The target is a bacterial DUF4426 domain-containing protein, or possibly one domain of it. Its binding site spans strands bearing hydrophobic and charged side chains, together with neighbouring helical and loop residues. The binder is a nanobody.

Target sequence: MKCTSLFAAALMALLSACSGGEAPRTAEFVQASPAEADFGTLRVRYNALPTLALSAPVAKQYGVPRDADTALVLVALREIKGDEEVDAEGDVAVSAHDLSGARQTLTLRKVDAGGYTDHIGTARISPRNSYRFEVVVTAGGRTETVKFQRNF

Starting nanobody: EVQLLESGGGEVQPGGSLRLSCAASGFTFSKYYMSWYRQAPGKQREWVSVITRNGTYIYAESVKGRFTISRDNAKNTLYLQMSSLRAEDTAVYYCAKGQRPGFPPLVTPPKYWGQGTLVTVKP

The predicted pose of the binder on its target:
């Protein structure tokens, strides 16, 4: 976007004719934050983070190991009601593929605290690898798929 | 009724330090996970750190080792000590209350936020 500026008063021709615009910025920062995908009134919230990012008491609270080989995967199903959201019923299946295409199927369990239900499970991870997660949600007789990637 | 008021933001040079505070009222502070989030211009709001009721904590990878979250339950105050600040830490920082006692907001973001305090790290 930036055009060459001429500061010399002796130059009569100010030749700064550029097409304006900034290059689009990619969202590099989203990898560490929870995310969401909407399918009509169904909202699927999801996240994956290494278990070493958890303190020991938090890892114990979720019933997961705290080590270099494990990521915690979380999925929450919600129904959008105006400006609010409430728990939604449904089944969640998660799989992950690494860079070589090796697949793992995660076993999820429900955690209920304070009237909210989260689906949690673990994935085996290794350094210098990238994982593509596929979240398949069955709710209200429909099946929806969310895909996301994490580098660990 | 839930009120969260951040303070302590300002301008700082790279490598500098700032301490943010969040005064909380309208709920039993000691029962909830508390968190800091930040939002850089043109970006989505992201979590920075979460602290449990008992003072244990989780950090985003980008701030681990540089930021320290703490709380004072007697004063209903949440803190974020920031050090080794970098240009990419420039953002509005928000205090947030967990939605449910006993569970951190790892997948469901909070509904209750402060107005934010601006941190600018000069190039």
């Amino acid at each position: 976007m930036k055009c060459t500026s001429l500061f010399a008063a002796a130059l009569m021709a100010l030749l700064s004719a550029c097409s304006g615009g900034e290059a689009p910025r990619t969202a590099e920062f989203v990898q560490a934050s929870p995310a969401e995908a909407d399918f009509g009134t169904l909202r699927v919230r999801y996240n994956a983070l290494p278990t070493l990012a958890l303190s020991a008491p938090v890892a114990k609270q979720y019933g997961v190991p705290r080590d270099a080989d494990t990521a915690l995967v979380l999925v929450a199903l919600r129904e959008i009601k105006g400006d609010e959201e409430v728990d939604a019923e449904g089944d969640v299946a998660v799989s992950a593929h690494d860079l070589s295409g090796a697949r793992q199927t995660l076993t999820l369990r429900k955690v209920d605290a304070g009237g909210y239900t989260d689906h949690i499970g673990t994935a085996r991870i290794s350094p210098r690898n990238s994982y593509r997660f596929e979240v398949v949600v069955t709710a209200g007789g429909r099946t929806e798929t969310v895909k996301f990637q994490r580098n660990f | 009724e839930v009120q969260l008021l951040e303070s302590g933001g300002g301008e700082v040079q790279p490598g500098g330090s700032l301490r943010l505070s969040c005064a909380a009222s309208g709920f039993t502070f000691s029962k909830y996970y508390m968190s800091w989030y930040r939002q850089a211009p043109g970006k989505q709001r992201e979590w920075v750190s979460v602290i449990t009721r008992n003072g244990t904590y989780i950090y985003a990878e980008s701030v681990k080792g540089r930021f320290t979250i703490s709380r004072d339950n007697a004063k209903n105050t949440l803190y974020l000590q920031m050090s080794s600040l970098r240009a990419e830490d420039t953002a509005v920082y928000y205090c947030a209350k967990g939605q449910r006692p006993g569970f951190p907001p790892l997948v469901t973001p909070p509904k209750y936020w402060g107005q934010g305090t601006l941190v600018t790290v000069k190039p």

Nothing here is measured: all structures and outcomes are computed predictions. Numbering runs sequentially along each chain, without an antibody scheme. Mutations are always in the binder, and each mutant is compared with the parent sequence, meaning the best design so far.

Problem: T108 in CDR3 hydrogen bonds to target R78. Comment on whether T108D favours or disfavours binding.

Solution: It is predicted to disfavour binding and is dropped. Aspartate might seem a natural partner for arginine, but no reliable pose emerges. Repulsion from nearby target E85 and D118 may outweigh the attraction.

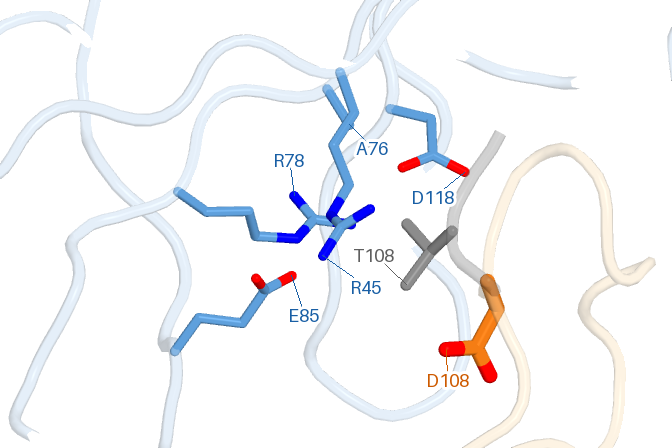
T108D laid onto the parent pose, with the old side chain gray, the new one orange, and target residues including R78, E85 and D118 blue. Here and below, any dashes link polar atoms that lie close in one sampled model; the text follows the consensus of the predictions, so the two can differ.

Problem: L106 in CDR3 rests against target Y62 and L74, and its backbone hydrogen bonds to target N47. Does L106Q strengthen the binder's hold?

Solution: No, predicted binding gets far weaker, so leucine stays. The mutant cannot be placed confidently. A polar amide probably suits this hydrophobic patch poorly.

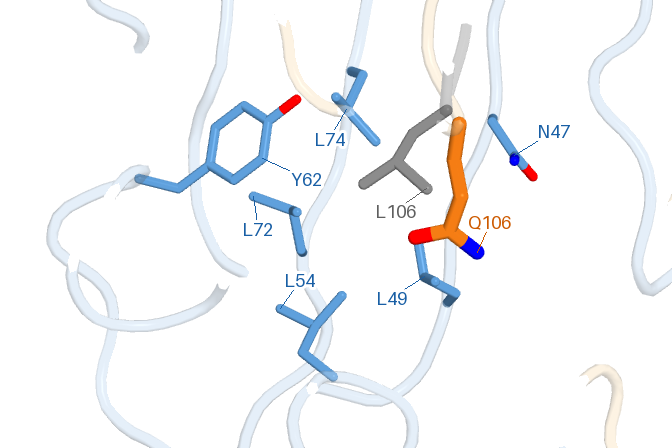
L106Q laid onto the parent pose, near target N47, Y62 and L74.

Problem: K111 in CDR3 forms a salt bridge with target E84. If we make K111N, do we lose affinity?

Solution: Yes, predicted affinity falls, and lysine is retained. The pose is uncertain, but neutral asparagine cannot form the salt bridge, which may explain the loss.

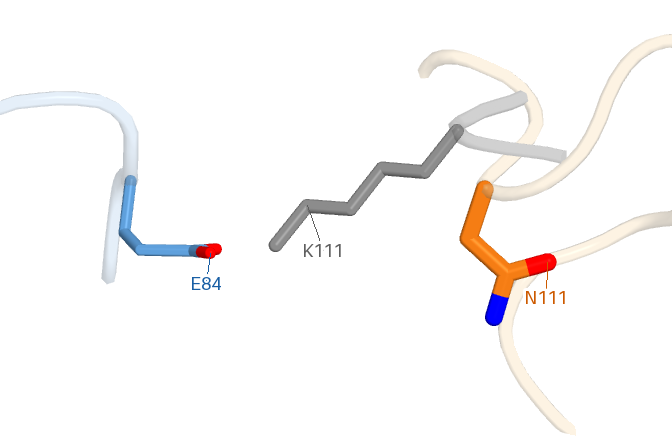
K111N laid onto the parent pose, near target E84.

Problem: P109 in CDR3 lies against target R45. What is the expected affinity change for P109L?

Solution: A decrease is expected, so proline stays. No dependable pose is found. The proline ring may help hold this end of the loop in shape.

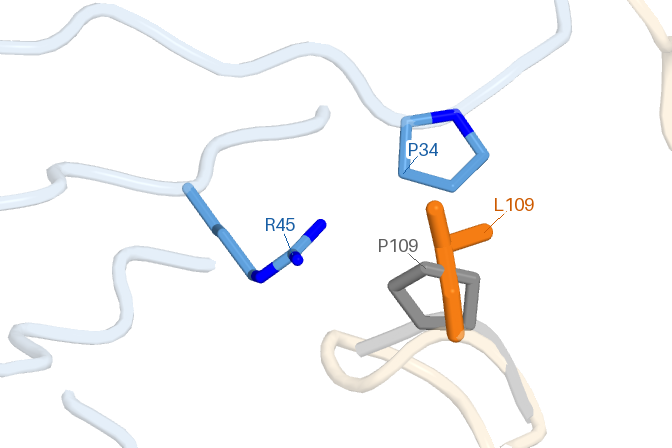
P109L laid onto the parent pose, near target P34 and R45.

Problem: T56 in CDR2 contacts target P57. Does T56D impair binding?

Solution: No, it improves predicted binding, and this mutant becomes the parent sequence. D56 still contacts target P57, so the contacts do not explain the gain.

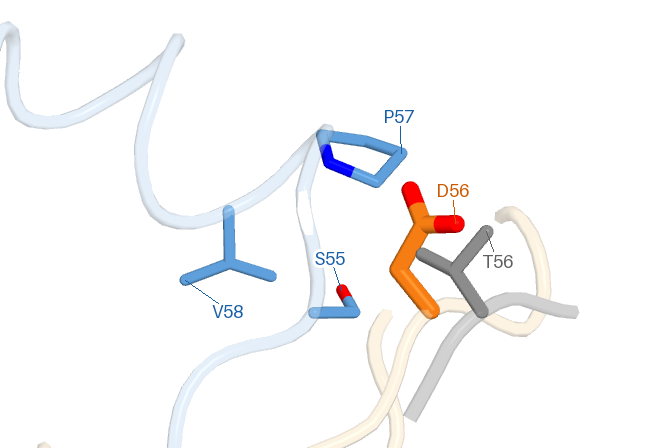
T56D beside target S55, P57 and V58.

Problem: In the new parent sequence, R100 in CDR3 lies against target G114 and Y116. What happens to binding if we go with R100K?

Solution: Predicted binding is roughly unchanged, and arginine stays. Lysine meets target G115 instead, while binder P105 gains contact with target A113 and G114. Either long, positive side chain seems acceptable.

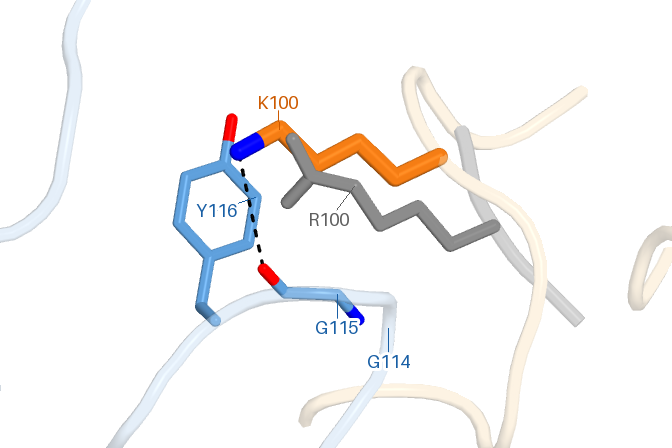
R100K beside target G114, G115 and Y116.

Problem: I58 in CDR2 sits against target L54 and V58. Comment on whether I58W favours or disfavours binding.

Solution: It disfavours binding in the model and is dropped. Tryptophan hydrogen bonds to the backbone of target A53, but the pose shifts: binder P104 reaches target V58, while binder D56 leaves target P57. The large ring probably fits less well than isoleucine.

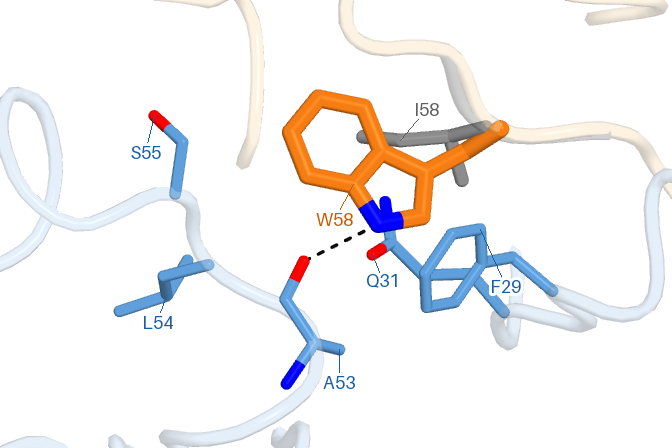
I58W near target A53, L54 and S55, with the parent laid onto the new pose.

Problem: V107 in CDR3 nestles among target R45, Y46, L74 and A76. Does V107W strengthen the binder's hold?

Solution: No, computed binding gets much weaker, and valine stays. There is no trustworthy pose, but tryptophan is probably too bulky for this space on the strands.

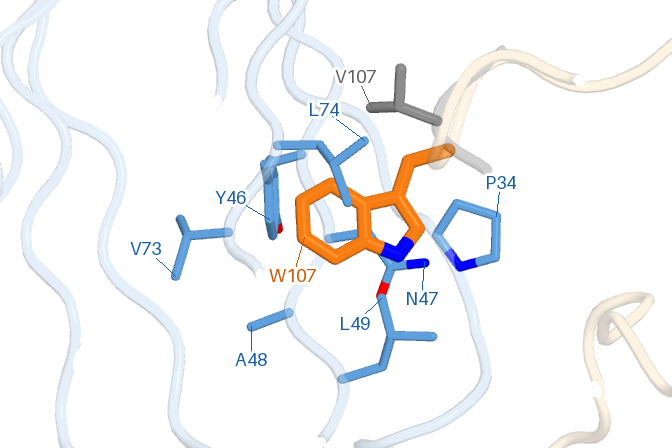
V107W laid onto the parent pose, near target Y46, N47 and L74.

Problem: In CDR3, P101 grazes target G114, and F103 contacts target Q61, Y62 and A113. If we make P101R+F103N, do we lose affinity?

Solution: No, we gain predicted affinity, and both mutations enter the parent sequence. R101 makes no lasting target contact. N103 keeps target Y62 and A113 and hydrogen bonds to the backbone of target D112. Binder W47, Q99 and P104 gain contacts with target L49, G114 and V58, respectively. The new hydrogen bond may help, but neither mutation can be credited alone.

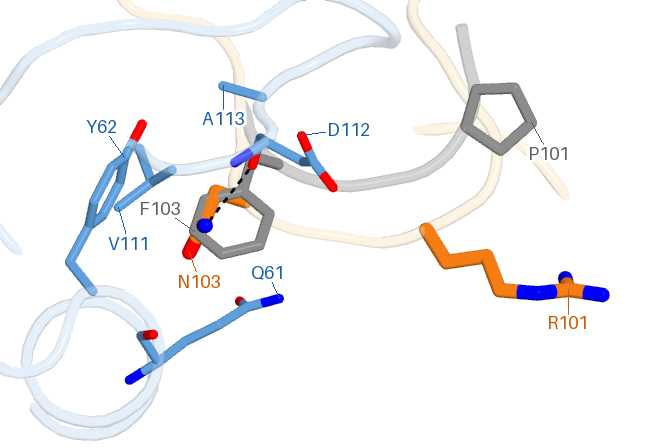
P101R+F103N with target Q61, Y62, D112 and A113.

Problem: V107 now touches target Y46, N47 and L74. What is the expected affinity change for V107P?

Solution: A large decrease is expected, so valine stays. The mutant has no reliable placement. Proline is close to valine in size, so its backbone constraints may be the difficulty.

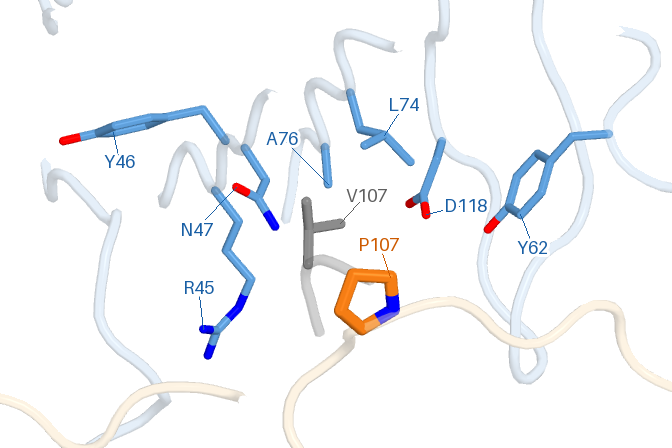
V107P laid onto the parent pose, near target Y46, N47 and L74.

Problem: N103 contacts target Y62 and A113 and bonds to the target D112 backbone. Binder T108 hydrogen bonds to target R78 and touches target Y116. Does N103L+T108D impair binding?

Solution: Yes, modelled binding is impaired, and neither mutation is kept. In a shifted pose, L103 contacts target Q61, Y62, V111 and A113 but loses the hydrogen bond. D108 forms salt bridges with target R45 and R78, yet lies near the target's acidic E85 and D118. Repulsion would fit the earlier T108D result, although the two mutations' effects cannot be separated here.

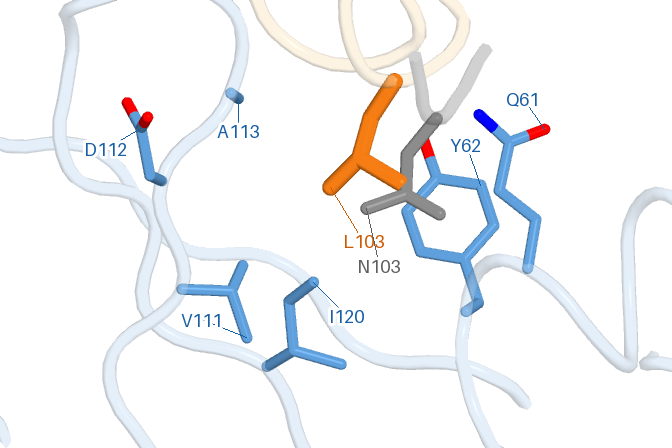
N103L beside target Y62, V111, D112 and A113.

Problem: The backbone of G102 in CDR3 hydrogen bonds to target Q61. What happens to binding if we go with G102S?

Solution: Predicted binding gets far weaker, so glycine stays. Serine only brushes target A113 and G114, and the bond to target Q61 disappears, as does that from binder N103 to target D112. The loop may need a conformation that glycine adopts more easily.

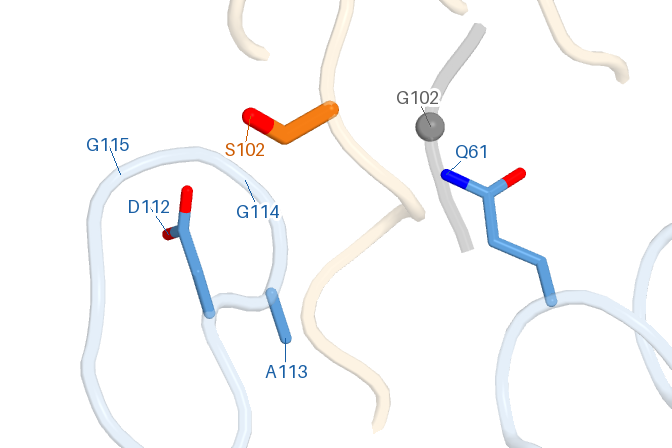
G102S with target Q61, D112, A113 and G114.

Problem: Q99 in CDR3 rests on target G114. Comment on whether Q99P favours or disfavours binding.

Solution: It is predicted to favour binding and joins the parent sequence. Proline touches the same residue, so contacts offer no explanation. It may stiffen the loop in a useful shape.

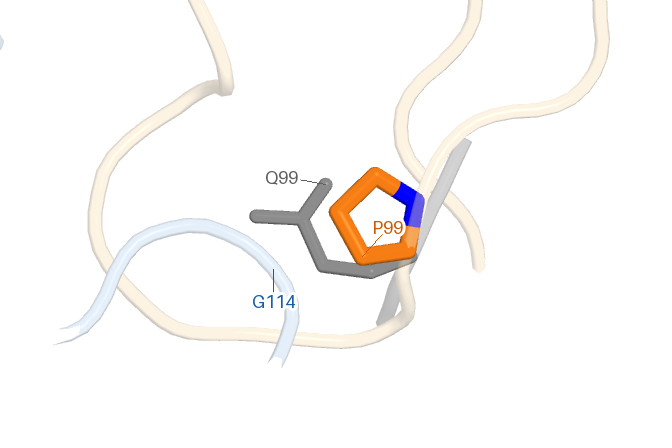
Q99P beside target G114.

Problem: Y57 in CDR2 lies against target S55 and hydrogen bonds to it through the backbone. Does Y57T strengthen the binder's hold?

Solution: No, modelled binding gets weaker, and tyrosine stays. Threonine only skims target A53, L54 and S55. The aromatic side chain may help position the backbone for bonding.

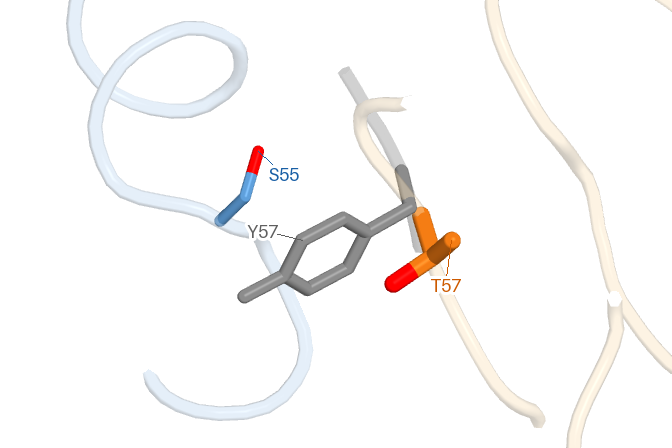
Y57T beside target S55.

Problem: Consider again Y57 and its bonds to target S55. If we make Y57L, do we lose affinity?

Solution: Yes, predicted affinity falls sharply, and the mutation is dropped. L57 has no persistent target contact, and binder L106 loses target L49. Hydrophobicity alone apparently cannot replace tyrosine.

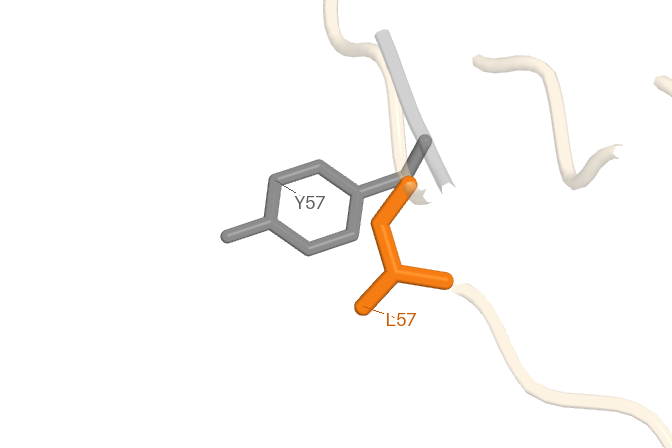
Y57L with the parent laid onto the new pose and no target residue close enough to draw.

Problem: P105 in CDR3 lightly touches target A113 and G114. What is the expected affinity change for P105G?

Solution: A decrease is expected, so proline stays. Glycine makes no stable target contact. With so little contact to lose, added loop flexibility is a plausible cause.

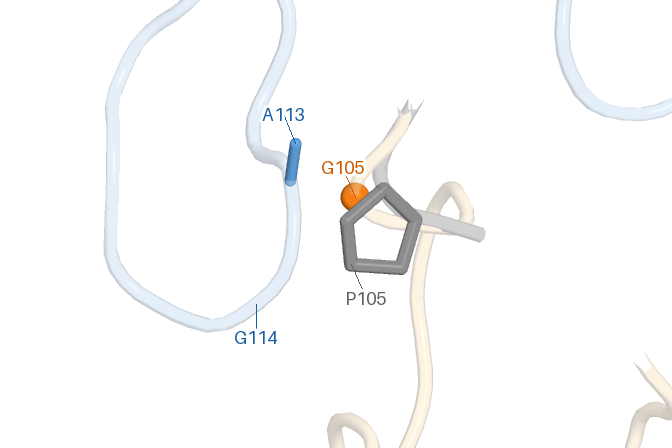
P105G with target A113 and G114.

Problem: P105 grazes target A113 and G114, while binder V107 contacts target Y46, N47 and L74. Does P105I+V107W impair binding?

Solution: Yes, predicted binding is severely impaired, and neither mutation is kept. No convincing pose emerges. V107W alone fares similarly in an earlier parent sequence and could account for this, leaving the effect of P105I unknown.

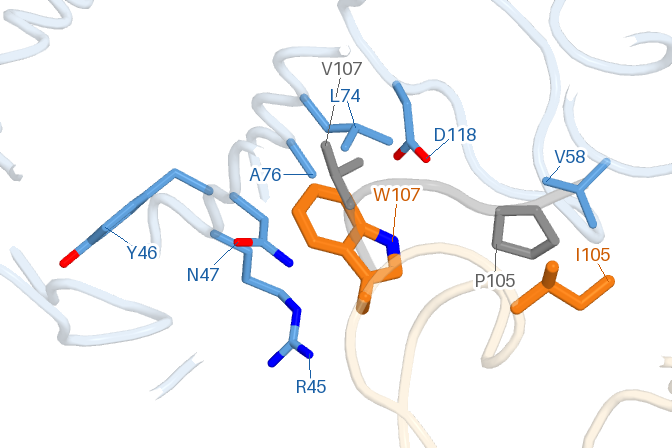
P105I+V107W with target Y46, N47, V58 and L74.

The best design in the series carries T56D+Q99P+P101R+F103N. It is predicted to bind far better than the starting nanobody, with moderate confidence in its interface.

Final sequence: EVQLLESGGGEVQPGGSLRLSCAASGFTFSKYYMSWYRQAPGKQREWVSVITRNGDYIYAESVKGRFTISRDNAKNTLYLQMSSLRAEDTAVYYCAKGPRRGNPPLVTPPKYWGQGTLVTVKP

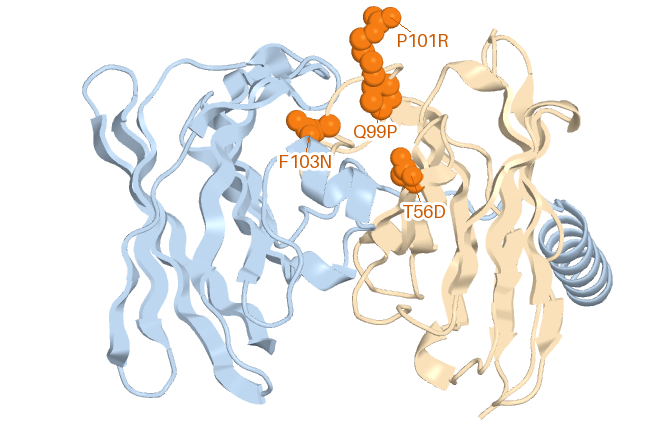
The final complex, with the target pale blue, the binder pale orange and the side chains of T56D+Q99P+P101R+F103N as orange spheres.

The predictions favour a binder whose CDR3 sets hydrophobic L106 against target L49, Y62 and L74, with compact V107 against target Y46, N47 and L74. Neutral T108 suits the mixed charges around target R78, and lysine is preferred to asparagine at binder position 111. Loop shape appears to matter too, with glycine favoured at 102 and proline at 99, 105 and 109. Binder N103, favoured together with R101, supplies hydrogen bonds to the target backbone, while position 100 accepts arginine or lysine.

In CDR2, the predictions favour aspartate at 56 beside target P57, tyrosine at 57 along target S55, and isoleucine at 58 against target L54 and V58. They argue against tryptophan at binder positions 58 or 107, proline at 107, a polar amide at 106, negative charge at 108, and even a side chain as small as serine's at 102.